The target is an HTH hxlR-type domain-containing protein from Pseudomonadota; such domains are typically DNA-binding transcription regulators. The chain shown may be one domain of it.

Target sequence: MKDDLAAHCPIARSLLCVGDSWSILILRDAFLGLTRFDQFRKSLGIAPTMLTSRLATLTEEGLLEKRRYMERPPRDEYVLTPAGQDFLPVLIMLNAWGTKHRAGGDLTRYVDTETGKSIVPIAVDLETGARIGTRPIRTIDGKSGVAFAPPRADVLS

The site mixes characters. Ala30, Phe31 and Leu32 end a helix and run into a loop, Gly33 to Arg36; Leu88 and Leu91 add more greasy surface from another helix. Strands contribute Arg67, Tyr69, Glu77, Val79 and Leu80, and a further loop brings Tyr110, Thr113 and Glu114. A binder therefore meets an oily patch with charges of both signs around it.

The binder is a nanobody, numbered sequentially along the chain shown.

Starting nanobody: QVQLQESGGGLVQAGGSLRLSCAASGRTISELSVGWFRQAPGKEREFVAAVESIRGSTYYADSVKGRFTISRDNAKNTVFLQMNSLKPEDTAVYYCAGGYGLILQIPPEYYSYWGKGTQVTVSS

Co-folded model of the target and the binder:
Amino acid sequence: MKDDLAAHCPIARSLLCVGDSWSILILRDAFLGLTRFDQFRKSLGIAPTMLTSRLATLTEEGLLEKRRYMERPPRDEYVLTPAGQDFLPVLIMLNAWGTKHRAGGDLTRYVDTETGKSIVPIAVDLETGARIGTRPIRTIDGKSGVAFAPPRADVLS
Amino acid sequence: QVQLQESGGGLVQAGGSLRLSCAASGRTISELSVGWFRQAPGKEREFVAAVESIRGSTYYADSVKGRFTISRDNAKNTVFLQMNSLKPEDTAVYYCAGGYGLILQIPPEYYSYWGKGTQVTVSS
């Protein structure tokens, strides 16, 4: 990802961390309790060099941290950081979107442990309490703070 | 080095109660989701109860729901399993297991650390 794309776009910054299918699946498995290279490899069927690269990226970006759990022999595990833990609602919403728009077969459900029922997530705006999509939404350009046309050099013809 | 140690097992008459303890060292228990598993002779290890690390959500196997209560005491770095109304079929070695999962799991492979177990024997 080019630095200038991520400079003003939080979505682009997020994709530096999770912009491939393996990284999100690794985080899913970490939420389930997997922490070790061989556990991720067996669960995902991912090539070892690919898994090494994705774990390194997730660690470098601060979503996982590498911890020593055994000294003899030295063995490490990858544990969710607070930033990584905060991805859980994003994962649950992605699952819900996929269940609705990529339906078929017996699909994984996330269940509230006290009610026994599948979680049905919705997105709301904290300030208004309104479901996202039911009130008008506009963007403000992070580069300028106002609604500008593309930079004049880009629009001069 | 993370270690889990169970205690509180023993012999008890049916209908009685026991409290199992799982003390952690090398990690703060509040970092871990903690599960209790049990294994009777000739049977596979089965899930009993778990408590999630961050929010403290609990989950119980149907066979123990209403009789067993899992709880966490961060000051003592310990998780407890209060076992009431014990039945002979509760006889087993009870294992404490710890993991980093935030979505509670029944299969034992989702738990990274295991104690050595404590025997519970319930006589009729």

Every structure and every outcome here is a model's computed opinion of the interface, not a laboratory measurement. In the starting model, CDR3 does most of the work: the backbones of Leu102 and Ile103 hydrogen-bond with target Phe31, while their side chains reach the oily patch. Each mutant below is built on the best design so far, the baseline, and compared with it.

The first mutant carries Glu31Lys in CDR1 and Leu104Thr in CDR3, and its predicted affinity decreases greatly; the baseline stays. Glu31 forms a salt bridge with target Arg67, whereas Leu104 only grazes Thr113. The mutant has no trustworthy modelled position, so its new contacts are unknown. Lysine would put positive charge opposite Arg67, a likely reason for the loss, though the two mutations are not separated.

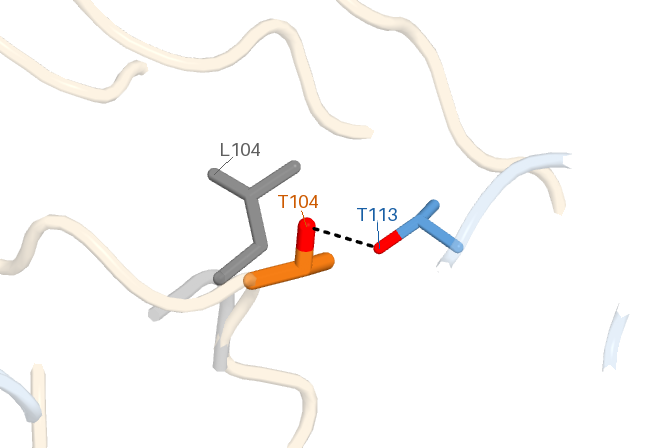
Close-up of Leu104Thr near target Thr113, with the old side chain gray, the new one orange and target residues blue. These views use one predicted model apiece and draw its polar contacts as dashes; some don't hold up in repeat predictions, and the text doesn't count them.

Next come Tyr100Phe and Tyr113Phe, both in CDR3. The calculation strongly disfavors the pair, and the baseline is unchanged. Tyr100 lies against target Thr35 and Val79, and Tyr113 hydrogen-bonds to Glu77. Phenylalanine keeps the ring but has no hydroxyl, so the bond to Glu77 cannot be kept by that side chain. This probably contributes, but the model places the mutant too uncertainly to show it.

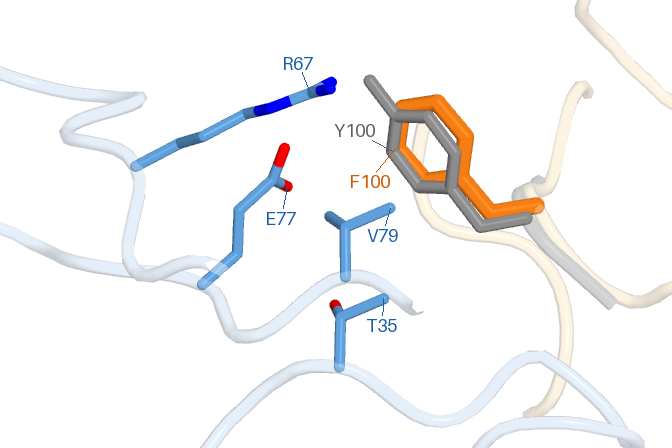
Close-up of Tyr100Phe near target Thr35, Arg67, Glu77 and Val79.

Gly101Tyr, a single mutation in CDR3, brings a large predicted loss, and the baseline stays. Glycine has no side chain, and here it sits lightly against target Ala30, Phe31, Leu32 and Gly33. A tyrosine probably asks for more room than this close approach offers. Since nothing else changes, the loss belongs to this mutation, even though the pose itself becomes unreliable.

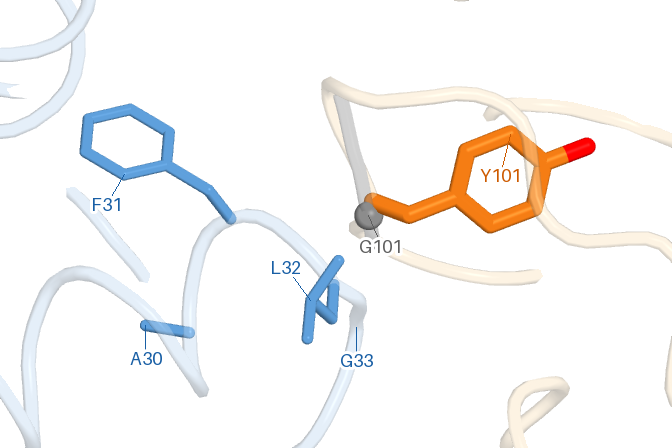
Close-up of Gly101Tyr near target Ala30, Phe31, Leu32 and Gly33.

Thr28Ala in CDR1 and Arg55Val in CDR2 are tried together, and predicted affinity falls steeply. The baseline is kept. Neither original residue holds a steady contact with the target in this baseline, and the mutant's placement is not dependable. The contacts therefore do not explain the result, and nothing shows which mutation matters more.

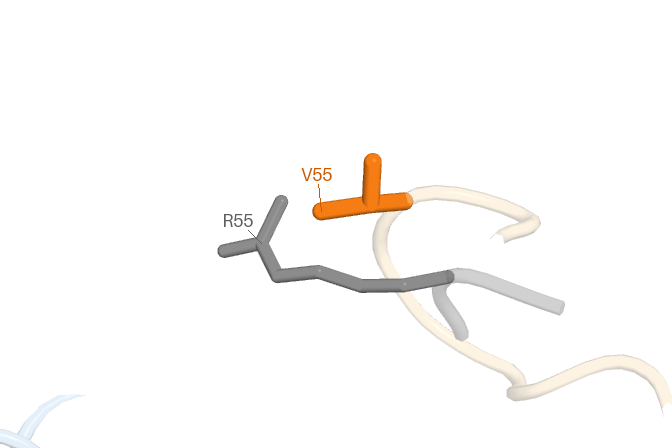
Close-up of Arg55Val, with no target residue close enough to be drawn.

With Ser57Thr in CDR2 and Ser112Arg in CDR3, the mutant is heavily disfavored by the calculation and is not carried forward. Ser57 merely brushes target Thr113. Ser112 sits nearer the action, its backbone hydrogen-bonding to Arg36. A bulky, positive arginine beside another arginine is a plausible source of trouble, but the pose is unsettled and the mutations are not tested apart.

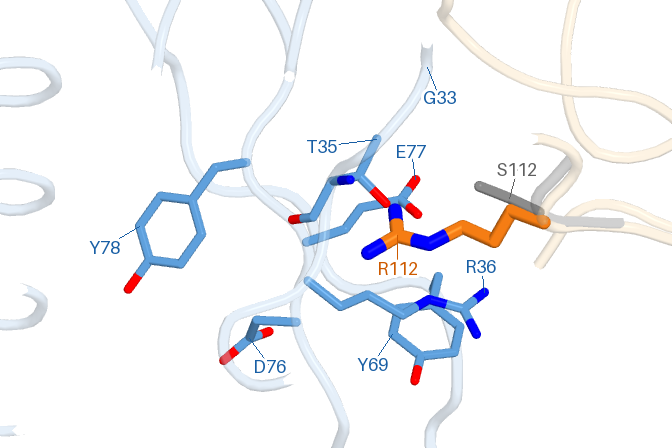
Close-up of Ser112Arg, laid onto the earlier design's pose, near target Gly33, Thr35, Arg36, Tyr69, Asp76, Glu77 and Tyr78.

Ser53Arg, alone in CDR2, leaves predicted affinity about level, so the baseline does not move. Serine has no steady target contact; the longer arginine just reaches Gln85. Meanwhile the backbone hydrogen bond from Thr58 to Thr113 disappears. A faint new touch and a lost bond may roughly cancel.

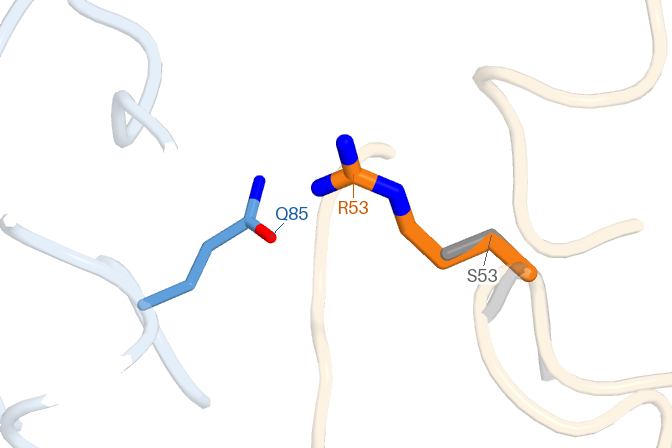
Close-up of Ser53Arg near target Gln85.

Two CDR3 tyrosines change in the following mutant, Tyr110Phe and Tyr113Leu. The predicted loss is large, and the baseline remains. Tyr110 packs against target Leu32 and Leu34, a job phenylalanine's ring might still do. Leucine at 113, by contrast, cannot make the hydrogen bond that tyrosine gives Glu77. That points toward position 113, tentatively, because the mutant has no reliable pose and the changes come as a pair.

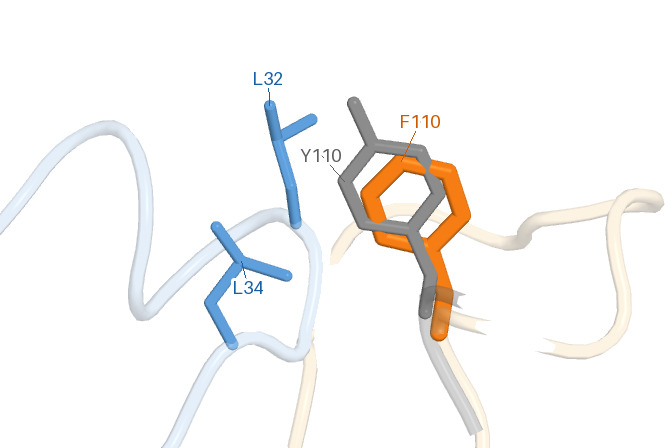
Close-up of Tyr110Phe near target Leu32 and Leu34.

Leu102Ile and Tyr111Phe, again in CDR3, give a plain predicted gain, and this mutant becomes the baseline. Isoleucine keeps everything leucine had: the paired backbone hydrogen bonds with target Phe31 and the packing on Phe31 and Gln85. Position 111 has no steady target contact before or after. Elsewhere, Tyr113 now also packs on Glu77, while Thr58 loses its backbone bond to Thr113. These shifts do not clearly account for the gain, nor say which mutation brings it.

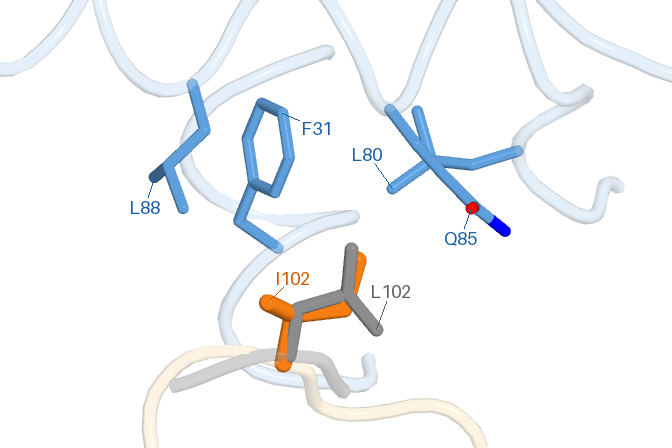
Close-up of Leu102Ile near target Phe31, Leu80, Gln85 and Leu88.

On the new baseline, Ile29Leu in CDR1 and Ser112Asn in CDR3 make no real difference to predicted affinity, and neither is kept. Position 29 stays clear of the target. Ser112 hydrogen-bonds to Thr35 and, through its backbone, to Arg36. Asparagine keeps the Thr35 bond, adds one to Gln39 and packs on Arg36, but the Arg36 backbone bond goes. So do the backbone bond from Glu109 to Gln39 and Tyr113's packing on Glu77. Gains and losses appear to balance.

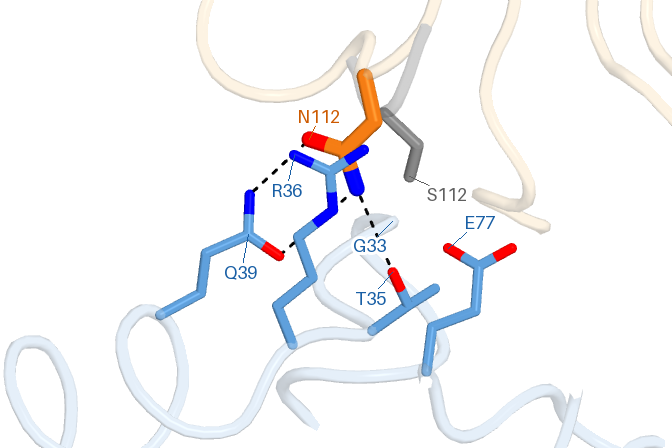
Close-up of Ser112Asn near target Gly33, Thr35, Arg36, Gln39 and Glu77.

Ser112Asn is then tested by itself, and the prediction again stays about even; the baseline holds. The same trade appears at Thr35, Gln39 and Arg36, with the same losses from Glu109 and Tyr113. Tyr100 additionally packs on Glu77. Asparagine is polar and only slightly larger than serine, which fits a site that seems to tolerate it without rewarding it.

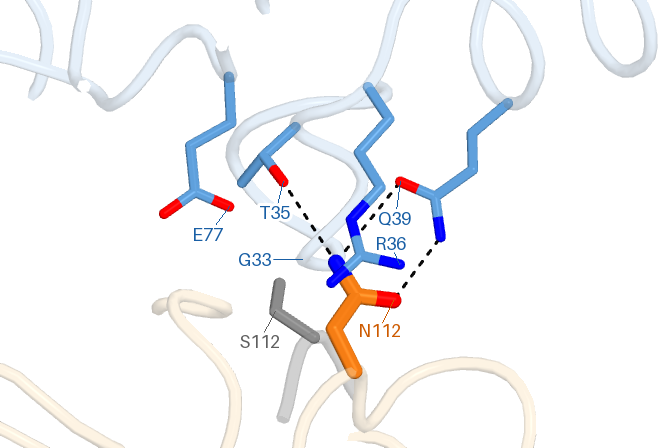
Close-up of Ser112Asn, tested alone, near target Gly33, Thr35, Arg36, Gln39 and Glu77.

Tyr100His and Glu109Phe, both in CDR3, produce a steep predicted decrease, leaving the baseline as it is. Tyr100 covers target Thr35 and Val79; Glu109 offers a backbone hydrogen bond to Gln39. Histidine is smaller and more polar than tyrosine, so it may cover Val79 less well. The mutant's contacts cannot be read with confidence, and the share owed to Glu109Phe is unknown.

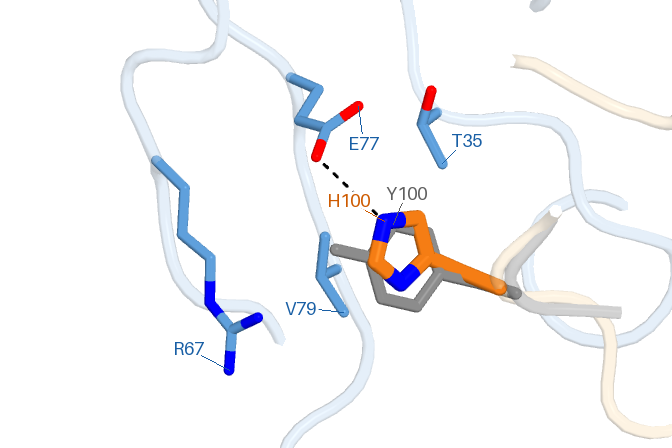
Close-up of Tyr100His near target Thr35, Arg67, Glu77 and Val79.

Ser33Thr, a lone CDR1 mutation, is favored by the calculation, a plain gain, and it is carried forward as the baseline. Neither serine nor threonine has a steady contact with the target, and no other contact changes. Threonine adds just one methyl group. The interface offers no explanation; an effect within the nanobody is possible but not shown.

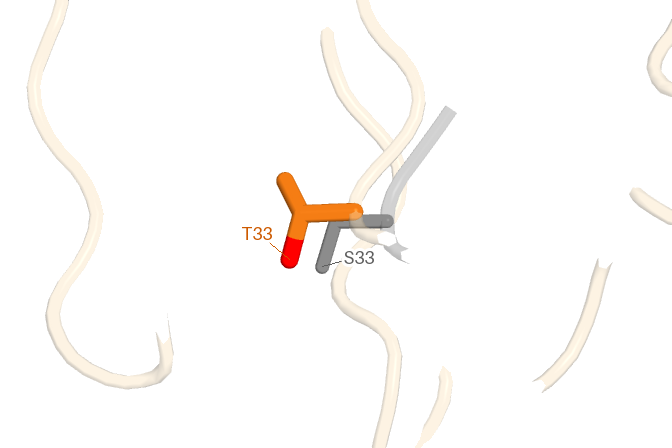
Close-up of Ser33Thr, with no target residue close enough to be drawn.

Ile29Leu in CDR1 now joins Ser53Arg in CDR2, and predicted affinity increases plainly. The pair enters the baseline. Leu29 remains off the target, and Arg53 again only skims Gln85. Around them, Glu52 packs on Thr113 and Ser57 on Glu114, while Arg27 loses a hydrogen bond to the backbone of Arg68 and Tyr113 loses its packing on Glu77. The fuller CDR2 contact may help. Ser53Arg alone is neutral on the starting design, so the gain may depend on the pairing or on the changed background.

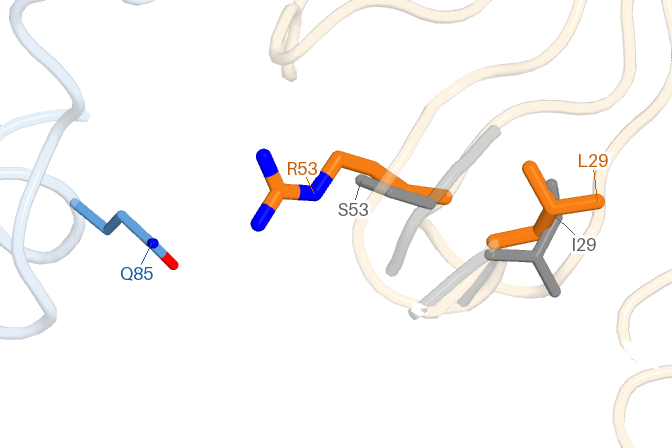
Close-up of Ser53Arg and Ile29Leu near target Gln85.

Glu109Thr and Tyr110Val, neighbors in CDR3, are strongly disfavored by the calculation, and the baseline stands. Tyr110 packs on target Leu32 and Leu34, and Glu109's backbone bonds to Gln39. Valine is greasy but much smaller than tyrosine, so it probably covers less of the leucines. With no dependable pose and two mutations at once, that remains a suspicion.

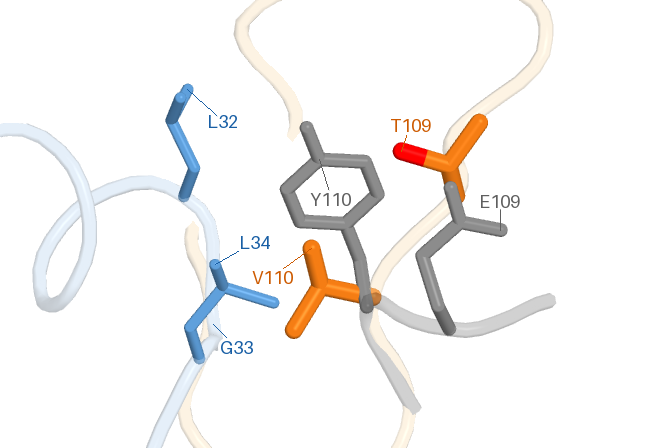
Close-up of Tyr110Val and Glu109Thr, laid onto the earlier design's pose, near target Leu32, Gly33 and Leu34.

Glu109Lys with Ser112Asn, also in CDR3, gives a plain predicted loss; the baseline is retained. Lys109 just skims Leu34 and Gln39, without the backbone hydrogen bond to Gln39 seen before. Asn112 holds Thr35, Gln39 and Arg36. The salt bridge between Arg55 and target Glu114 also vanishes. Because Ser112Asn alone is neutral on an earlier baseline, the charge reversal at 109 is the likelier culprit, though not a proven one.

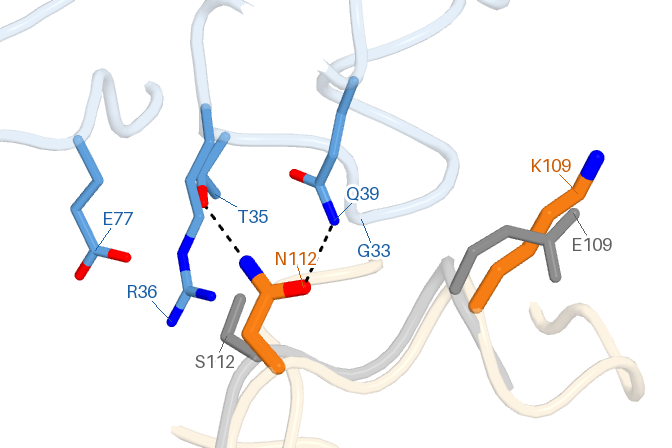
Close-up of Ser112Asn and Glu109Lys near target Gly33, Thr35, Arg36, Gln39 and Glu77.

Arg55Met in CDR2 and Gln105Trp in CDR3 together lower predicted affinity, a plain loss, and are not adopted. Arg55 makes a salt bridge with target Glu114; uncharged methionine makes no steady contact. Tryptophan at 105 still packs on Leu32, as glutamine does. The lost charge pair is the clearest difference, but the larger ring at 105 could also contribute.

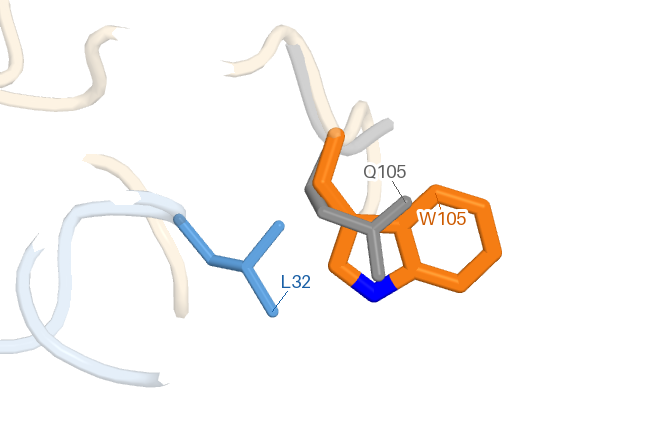
Close-up of Gln105Trp near target Leu32.

Tyr113Thr, on its own in CDR3, causes a large predicted loss, and the baseline is untouched. Tyrosine hydrogen-bonds to target Glu77; threonine has no steady contact at all. Though threonine has a hydroxyl, its side chain is much shorter and probably falls short. The Arg55 salt bridge with Glu114 and Ser112's bond to Thr35 also go, while Ile102 gains packing on Leu88.

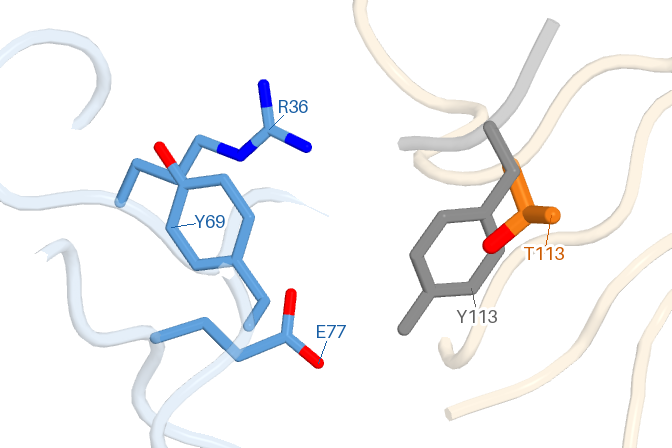
Close-up of Tyr113Thr near target Arg36, Tyr69 and Glu77.

Glu52Gln in CDR2 and Tyr110Asp in CDR3 are heavily disfavored as a pair, and the baseline is kept. Glu52 hydrogen-bonds to and packs on target Thr113; Tyr110 rests on Leu32 and Leu34. Aspartate is small and charged, a poor match for two leucines, which may explain much of the loss. The mutant's pose is uncertain, and the effect of Glu52Gln cannot be split out.

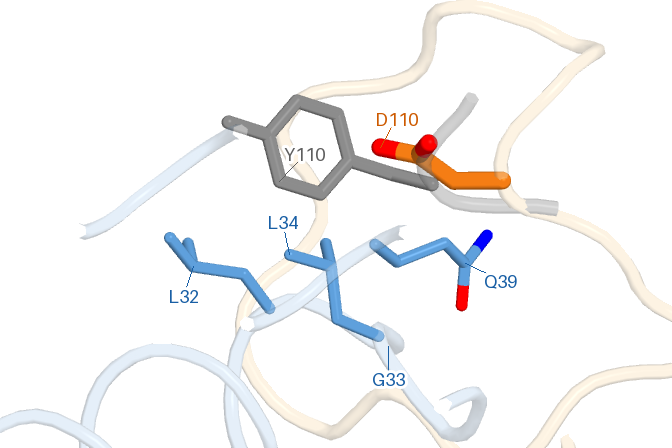
Close-up of Tyr110Asp near target Leu32, Gly33, Leu34 and Gln39.

The best design is thus the baseline carrying Ile29Leu, Ser33Thr, Ser53Arg, Leu102Ile and Tyr111Phe. Its predicted affinity is far above the start's, and its modelled interface is confident.

Best nanobody: QVQLQESGGGLVQAGGSLRLSCAASGRTLSELTVGWFRQAPGKEREFVAAVERIRGSTYYADSVKGRFTISRDNAKNTVFLQMNSLKPEDTAVYYCAGGYGIILQIPPEYFSYWGKGTQVTVSS

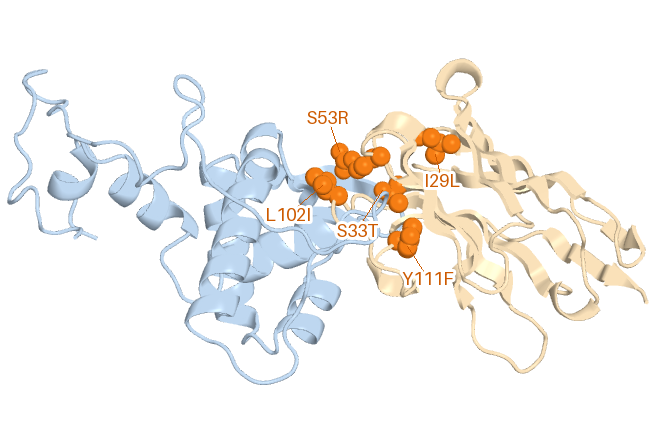
The whole final complex, target pale blue and binder pale orange, with side chains that differ from the start as orange spheres.

What the predictions favor is a CDR3 that fits the oily patch closely and polar groups that answer the charges around it. At the center, binder positions 102 and 103 pair their backbones with target Phe31 and want greasy side chains; isoleucine serves at both. Position 101 wants glycine, since tyrosine alone is costly. Position 113 wants tyrosine for Glu77: threonine fails alone, and phenylalanine and leucine fail in pairs. Tyrosine also looks best at 100, against Thr35 and Val79, and at 110, against Leu32 and Leu34, although every replacement there comes with a second mutation.

At the rim, an acidic residue at 31 suits Arg67 and a basic one at 55 suits Glu114, again judged only from paired changes. Glu52 may help hold Thr113. Position 112 accepts serine or asparagine, while arginine there falls in a failed pair. Glu109 is best left alone, as all three pairs that alter it lose.

The things to avoid are bulk at 101, a lost tyrosine at 113, and, more tentatively, charge against the leucines or like charge facing Arg67. The gains themselves come largely from residues with little or no target contact, so contacts alone do not predict every improvement.